# Mutations in a minibinder against a Sporomusaceae exonuclease domain-containing protein

The target is an exonuclease domain-containing protein from Sporomusaceae.

Target sequence: MNSRSTNSRTQPVISQTFTAIDFETANHQRNSACQLGIVVVENGNIVDTQSWLIKPPSTTFTFTDIHGITYEVVKNQPSFQELWPTIQPYIGNQILAAHNATFDISVLRAVLSHYRLPAPEFQVIDSLAVARRIWPCLPNHKLNTVANHLNFQFQHHDAANDARACAEIILQAAKEVAASF

Starting binder sequence: MTKEQLERILKLARDFAAELKAKGAKPVVKFLFDKDNPEGGILVAVDGVKKEDIMRFRREIMAILDEN

Predicted structure:
């Protein structure tokens, strides 16, 4: 499978039907997924929200002060390999959305590669690239900055909450494009 | 992106909107493009649009963009 998506160059179409995702990682290794959050959007409506804690391949945690997840929290959770049959239907043949999607897609591909799992086909929307186009005058386009602009409060660095913020960004962008007729 | 690619993309967008209308949807298809943002953005804001149709449309657009 060939995904050539980059943050700003590969987002020619946004949609009101997509699956927003957010990974938290234990350390700098791309395969170190320790939480996945997803939000399913159909025709502009959030219809499902899921979250999984994940036992990563290594016991090394260097980002706990960011997301609050420790090895103790995940040591008895399933690995990504064990969760994949449950997770795959949310990702395969879907339009995925993520904020700075290059990161989340790289995590997904690295963890699949680690466990020798085949990567499914999917398409990508990067909510960071969308936000840069729709709200170019913001001081930056980090998830919390855009969410604050939209008056959407959430507990940042919780994967489900971050995935929901990503979904809300795309949905609000869609409303603004529609309104600018 | 070349002028020819843009014209082909705009035709695809109009054809997609017509297809959706023929299926009973009320599509909003708007192409966001300017010389400083050649990636463009096309919003499909419709009820009753199948995900498969959206994904096919996105593939067709990307195929034109990837020709360079």
């Amino acid at each position: 499978m060939n995904s050539r998506s980059t943050n700003s160059r590969t987002q020619p179409v946004i949609s009101q039907t997509f699956t927003a995702i957010d990974f938290e990682t234990a350390n700098h290794q791309r395969n170190s997924a320790c939480q996945l959050g997803i939000v399913v959007v159909e025709n502009g409506n959030i219809v499902d929200t899921q979250s999984w804690l994940i036992k990563p391949p290594s016991t090394t945690f260097t980002f706990t002060d960011i997301h609050g997840i420790t090895y103790e929290v995940v040591k008895n959770q399933p690995s990504f390999q064990e969760l994949w049959p449950t997770i795959q239907p949310y990702i395969g043949n879907q339009i995925l959305a993520a904020h700075n999607a290059t990161f989340d897609i790289s995590v997904l591909r690295a963890v699949l590669s680690h466990y020798r799992l085949p990567a499914p086909e999917f398409q990508v929307i990067d909510s960071l690239a969308v936000a840069r186009r729709i709200w170019p005058c913001l001081p930056n386009h980090k998830l919390n900055t855009v969410a604050n602009h939209l008056n959407f409060q959430f507990q940042h660095h919780d994967a489900a909450n971050d995935a929901r913020a990503c979904a809300e960004i795309i949905l609000q962008a869609a409303k603004e494009v529609a309104a600018s007729f | 992106m070349t002028k020819e690619q843009l014209e082909r993309i705009l035709k695809l967008a109009r054809d997609f909107a017509a297809e959706l209308k023929a299926k009973g949807a009320k599509p909003v298809v708007k192409f966001l493009f300017d010389k400083d943002n050649p990636e463009g953005g096309i919003l499909v804001a419709v009820d009753g649009v199948k995900k498969e149709d959206i994904m096919r449309f996105r593939r067709e657009i990307m195929a034109i963009l990837d020709e360079n």

All structures and binding outcomes here come from computational prediction, and none from measurement.

## 1. R59H

R59H, in the binder's second helix, is predicted to be very helpful relative to the starting design. Arginine and histidine alike only graze target Q123, so local contacts do not explain the gain. The binder does shift: its V44 pairs backbones with target P12, its G41 backbone hydrogen-bonds to target R133, and its A45 meets target I14, while its V28 leaves target A178 and F181. This new seating may account for the improvement. The variant becomes the incumbent.

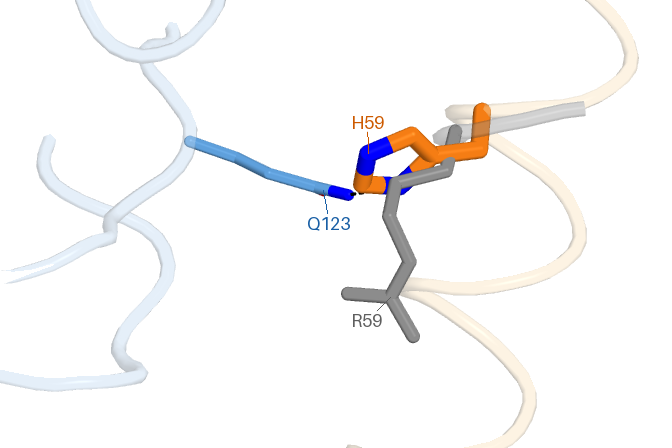
Binder mutation R59H beside target Q123, with the old side chain gray, the new one orange and the target residue blue. Throughout, dashed lines are the polar contacts of just the one model drawn; the description keeps to bonds found in a majority of the models.

## 2. K51M and R58M

Together, K51M and R58M in helix 2 are predicted to be harmful. Binder M51 stays against target T17 and reaches I95, but lacks the lysine's hydrogen bond to Q94. Binder M58 preserves the arginine's packing and bonds to target Q11 through its backbone, yet gives up hydrogen bonds to Q123 and the V13 and V124 backbones. Extra nonpolar contact apparently cannot replace these polar links, though neither mutation is tested alone. The incumbent stands.

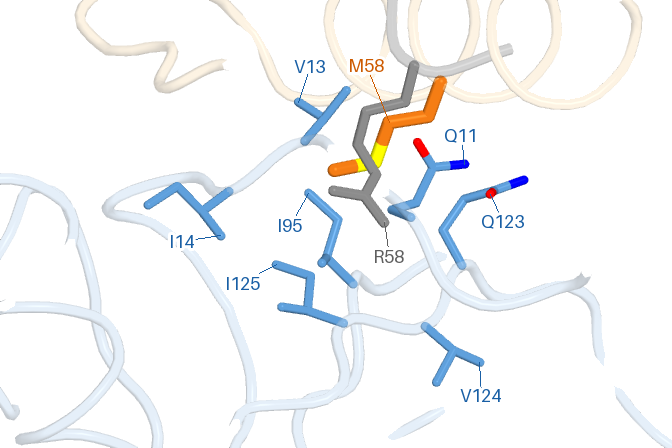
Binder mutation R58M among target residues including Q11, V13, Q123 and V124.

## 3. I42A

The loop mutation I42A is predicted to be very harmful and is dropped. Binder I42 lies only loosely against target P12 and R133, and alanine is similarly marginal beside target T10, Q11 and P12. The damage may be indirect: although binder V44 and I61 gain packing with target P12, the binder's G40 backbone loses its hydrogen bond to target R133, and its D66 loses a salt bridge to target R9.

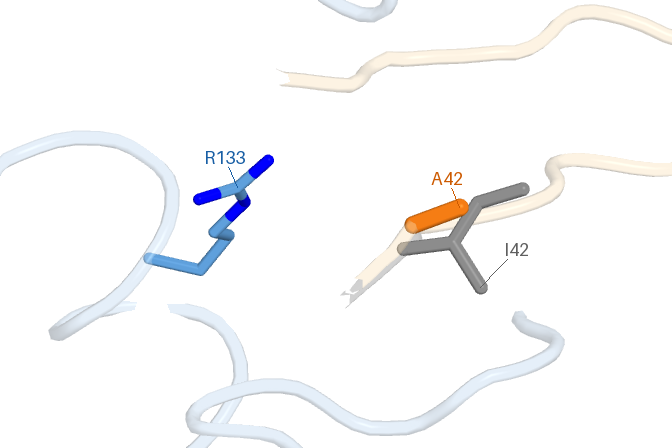
Binder mutation I42A with target R133.

## 4. I42Y

Enlarging the same residue with I42Y is also predicted to be very harmful. Tyrosine rests more firmly on target P12 than isoleucine does, but binder L43 loses that proline and binder A45 loses target I14. Since smaller and larger replacements both fare badly, isoleucine may help shape the loop leading into strand 2. The incumbent keeps I42.

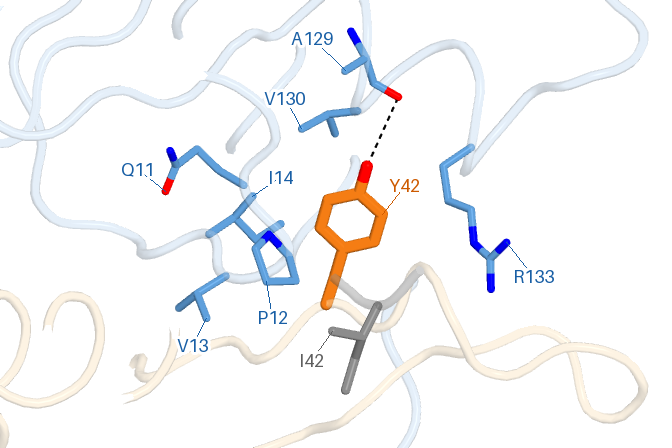
Binder mutation I42Y near target P12, I14 and R133, with the old binder superimposed on the new pose.

## 5. F33Y and V46A

Combining F33Y in a loop with V46A in strand 2 is predicted to be severely harmful. Binder F33 lies against target F181, whereas tyrosine merely brushes target R133. Binder A46 only skims target Q16 and lacks the valine's backbone pairing with I14. The binder shifts, also unpairing its V44 from target P12. Alanine favors strands less than valine does, which could contribute, but the two effects cannot be separated. Neither mutation is kept.

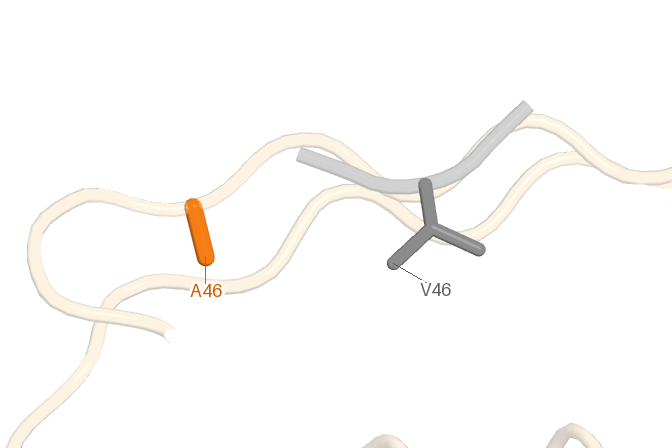
Binder mutation V46A, with no target residue near enough to draw.

## 6. G41Q

G41Q, in the loop before strand 2, is predicted to be harmful. Glutamine retains the glycine's backbone hydrogen bond to target R133, but binder G40 loses its own bond to that arginine, and binder L43 parts from target P12. Glycine permits backbone angles that other residues resist, and this loop may depend on that freedom. The incumbent is unchanged.

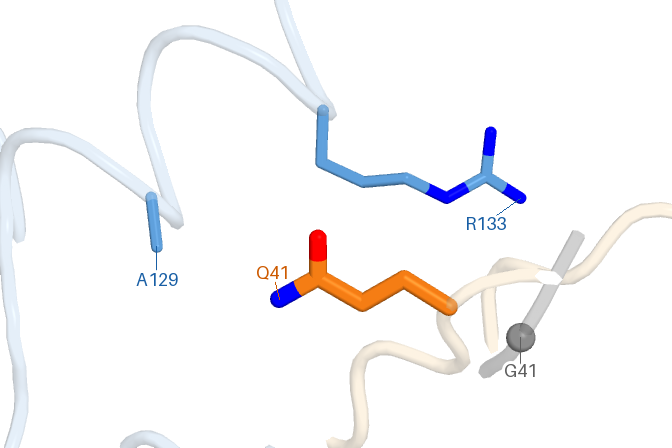
Binder mutation G41Q with target A129 and R133.

## 7. M55T

In helix 2, M55T is predicted to be strongly harmful and is rejected. Binder M55 stretches across target N93, Q94, I95 and Q123, with a backbone hydrogen bond to Q123. Threonine retains only faint contact with Q123, and the binder's G41, L43 and I61 lose contacts as well. A short, β-branched side chain probably cannot span this patch, and it is also less suited to a helix.

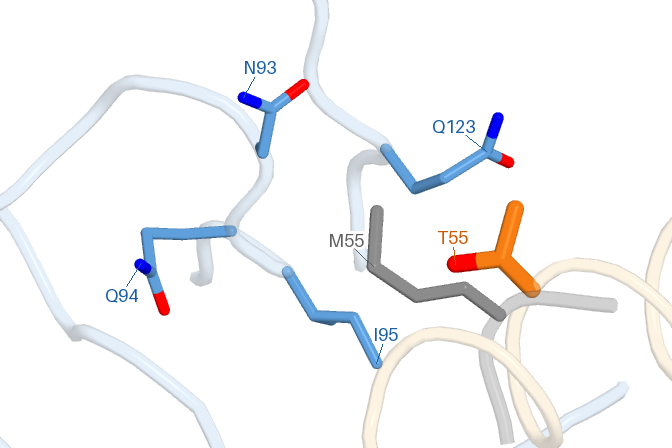
Binder mutation M55T facing target N93, Q94, I95 and Q123.

## 8. R58V

One helical turn along, R58V is predicted to be very harmful. Binder R58 lies among target Q11, V13, I95 and Q123, hydrogen-bonding to Q11, Q123 and the backbones of V13 and V124. The valine variant cannot be placed reliably on the target, so its contacts are unknown. A plausible cause is that valine offers no side-chain hydrogen bonds to this partly polar site. The incumbent stays.

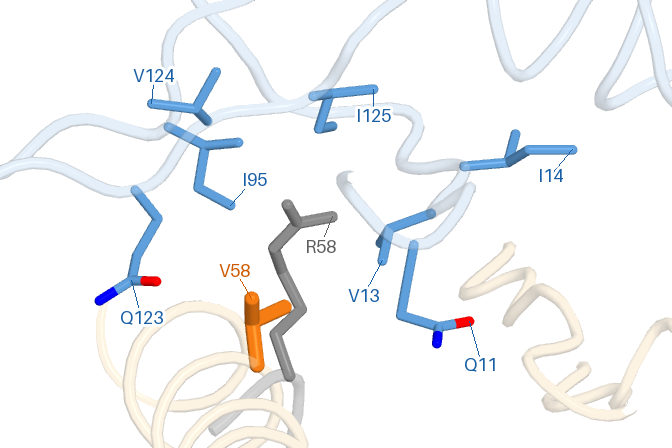
Binder mutation R58V with target residues including Q11, V13, I95 and Q123.

## 9. F33P

Placing proline in a binder loop through F33P is predicted to be harmful. The phenylalanine's contact with target F181 disappears, and proline finds no consistent partner. As the binder moves, its L43 leaves target I14 and V177, and its V44 unpairs from target P12. Either the missing ring or proline's constrained backbone could be responsible. The mutation is discarded.

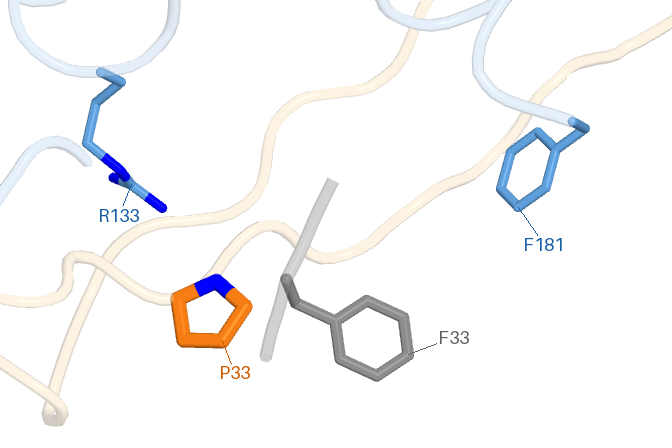
Binder mutation F33P with target R133 and F181.

## 10. F33H

F33H is likewise predicted to be harmful. Histidine gives up target F181 for a glancing contact with R133. The repositioned binder gains contacts, including a salt bridge from its D66 to target R4, but its G41 loses target R133 and its L43 and V44 lose their links to target P12. All the replacements at position 33 accompany a shifted pose, suggesting that phenylalanine's nonpolar ring helps seat the binder. F33 remains.

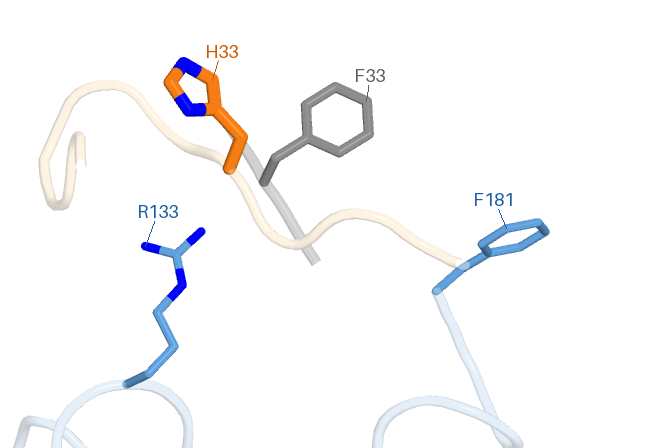
Binder mutation F33H alongside target R133 and F181.

## 11. F31A and D47M

The pairing of F31A in strand 1 with D47M in strand 2 is predicted to be helpful. Binder position 31 makes only light contact with target V177 and F181, before and after. At binder position 47, a hydrogen bond to target Q16 gives way to packing against it. Binder L32 and I61 gain contact with target V177 and P12, respectively, while binder V44 loses its packing with target V13. Removing a bulky ring may let strand 1 settle, but neither mutation can be credited alone. Both enter the incumbent, joining R59H.

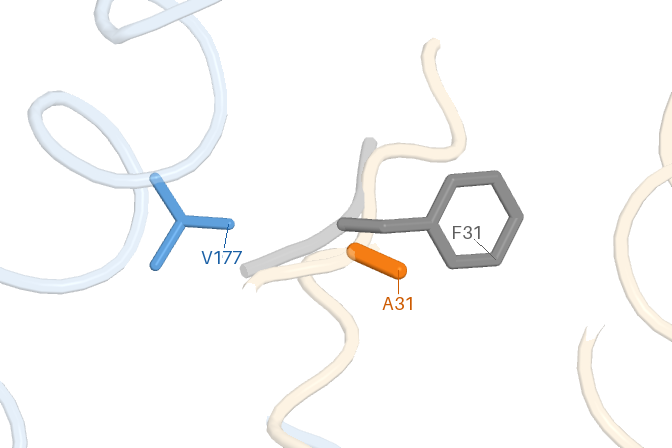
Binder mutation F31A next to target V177.

## 12. G41N and V46S

Introduced together, G41N in the loop and V46S in strand 2 are predicted to be very harmful. In the incumbent, binder G41 grazes target R133 and binder V46 pairs backbones with target I14. The variant yields no dependable bound arrangement to compare. Reduced loop freedom and weaker strand propensity would both fit earlier variants, but their shares are unresolved. Both mutations are dropped.

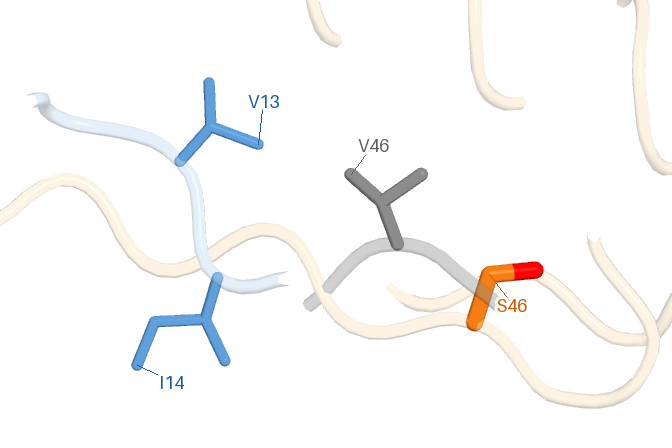
Binder mutation V46S with target V13 and I14.

## 13. V49D

V49D, in the loop before helix 2, is predicted to be harmful and is not retained. Valine and aspartate both sit at the fringe of target T17 and N43, and binder K51 even gains a hydrogen bond to the target's N93 backbone. The contacts do not explain the decline.

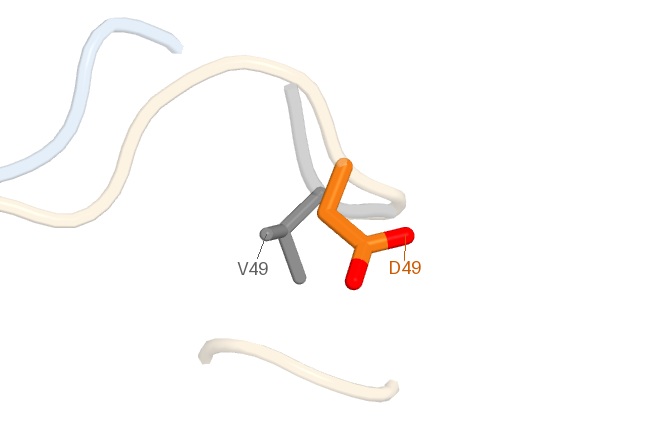
Binder mutation V49D, with no target residue close enough to show.

## 14. R58N

Back in helix 2, R58N is predicted to be helpful. In this incumbent, binder R58 hydrogen-bonds to target Q123 and the V13 and V124 backbones. Asparagine bonds to target Q11 instead, while fitting against Q11, V13 and Q123. Binder V46 gains contact with target V13, although binder L43, I61 and L65 each lose some packing. Taken with the methionine and valine variants, this suggests that side-chain hydrogen bonding matters more here than length or charge. R58N joins the incumbent.

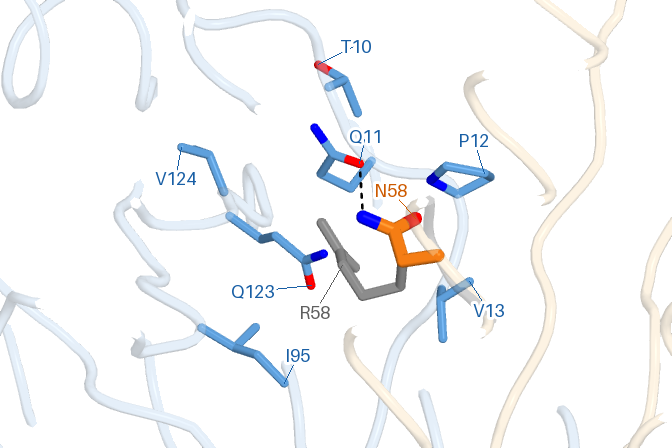
Binder mutation R58N among target residues including Q11, V13 and Q123.

## 15. M55Q

M55Q, in the same helix, is predicted to be harmless, leaving the design about level with the incumbent. Like methionine, glutamine lies against target I95 and Q123 and keeps the backbone bond to Q123. It trades packing with target N93 and Q94 for a hydrogen bond to the N93 backbone. Given the threonine result, reach seems more important here than hydrophobicity. With no clear gain, the incumbent keeps M55.

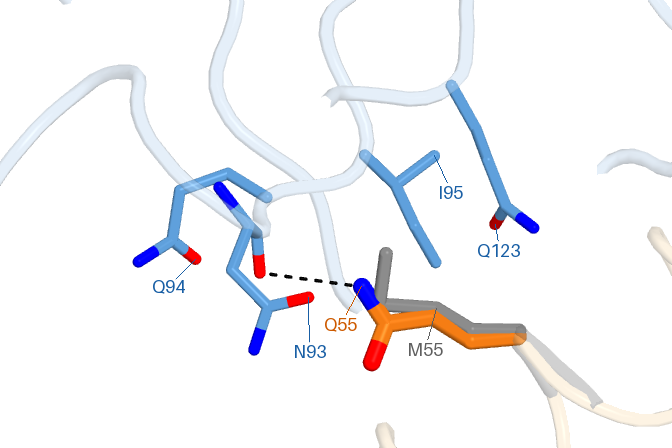
Binder mutation M55Q facing target N93, Q94, I95 and Q123.

## Final design and target preferences

The best design carries F31A, D47M, R58N and R59H. It is predicted to be far better than the start, and its interface is modelled with confidence.

Final binder sequence: MTKEQLERILKLARDFAAELKAKGAKPVVKALFDKDNPEGGILVAVMGVKKEDIMRFNHEIMAILDEN

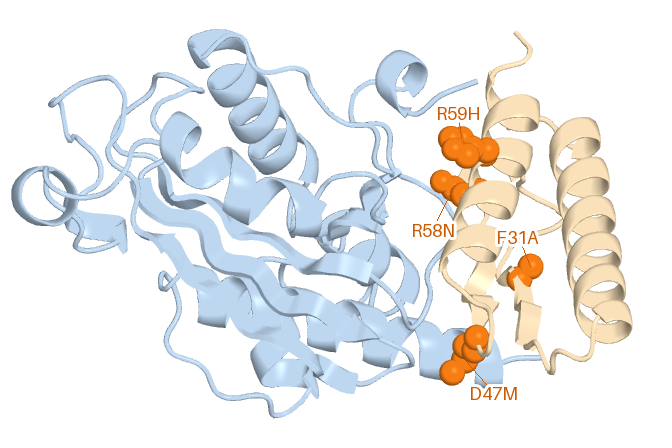
The final complex, with the target pale blue, the binder pale orange and side chains that differ from the start as orange spheres.

The predictions favor a binder strand that pairs with the target's P12–I14 backbone through binder V44 and V46. Around it, nonpolar side chains cover hydrophobic surface: binder L43 meets target P12, I14, V130 and I134, and binder A45 meets target A174 and V177. The backbones of binder G40 and G41 hold target R133. In the binder's loops, G41, I42, F33 and V49 are preferred, even where direct contact is slight.

Along binder helix 2, the predictions favor a long, unbranched methionine or glutamine at 55 to reach target I95 and Q123, and a hydrogen-bonding side chain at 58, preferably asparagine, beside target Q11. Binder K51 and D66 add polar links to target Q94 and R9, respectively. Binder H59 is favored, apparently indirectly, as are A31 and M47 in combination.

The predictions argue against threonine at binder position 55, nonpolar residues at 58, aspartate at 49, and the tested replacements at 33, 41 and 42. Alanine and serine at 46 are also suspect, although each appears only alongside another mutation.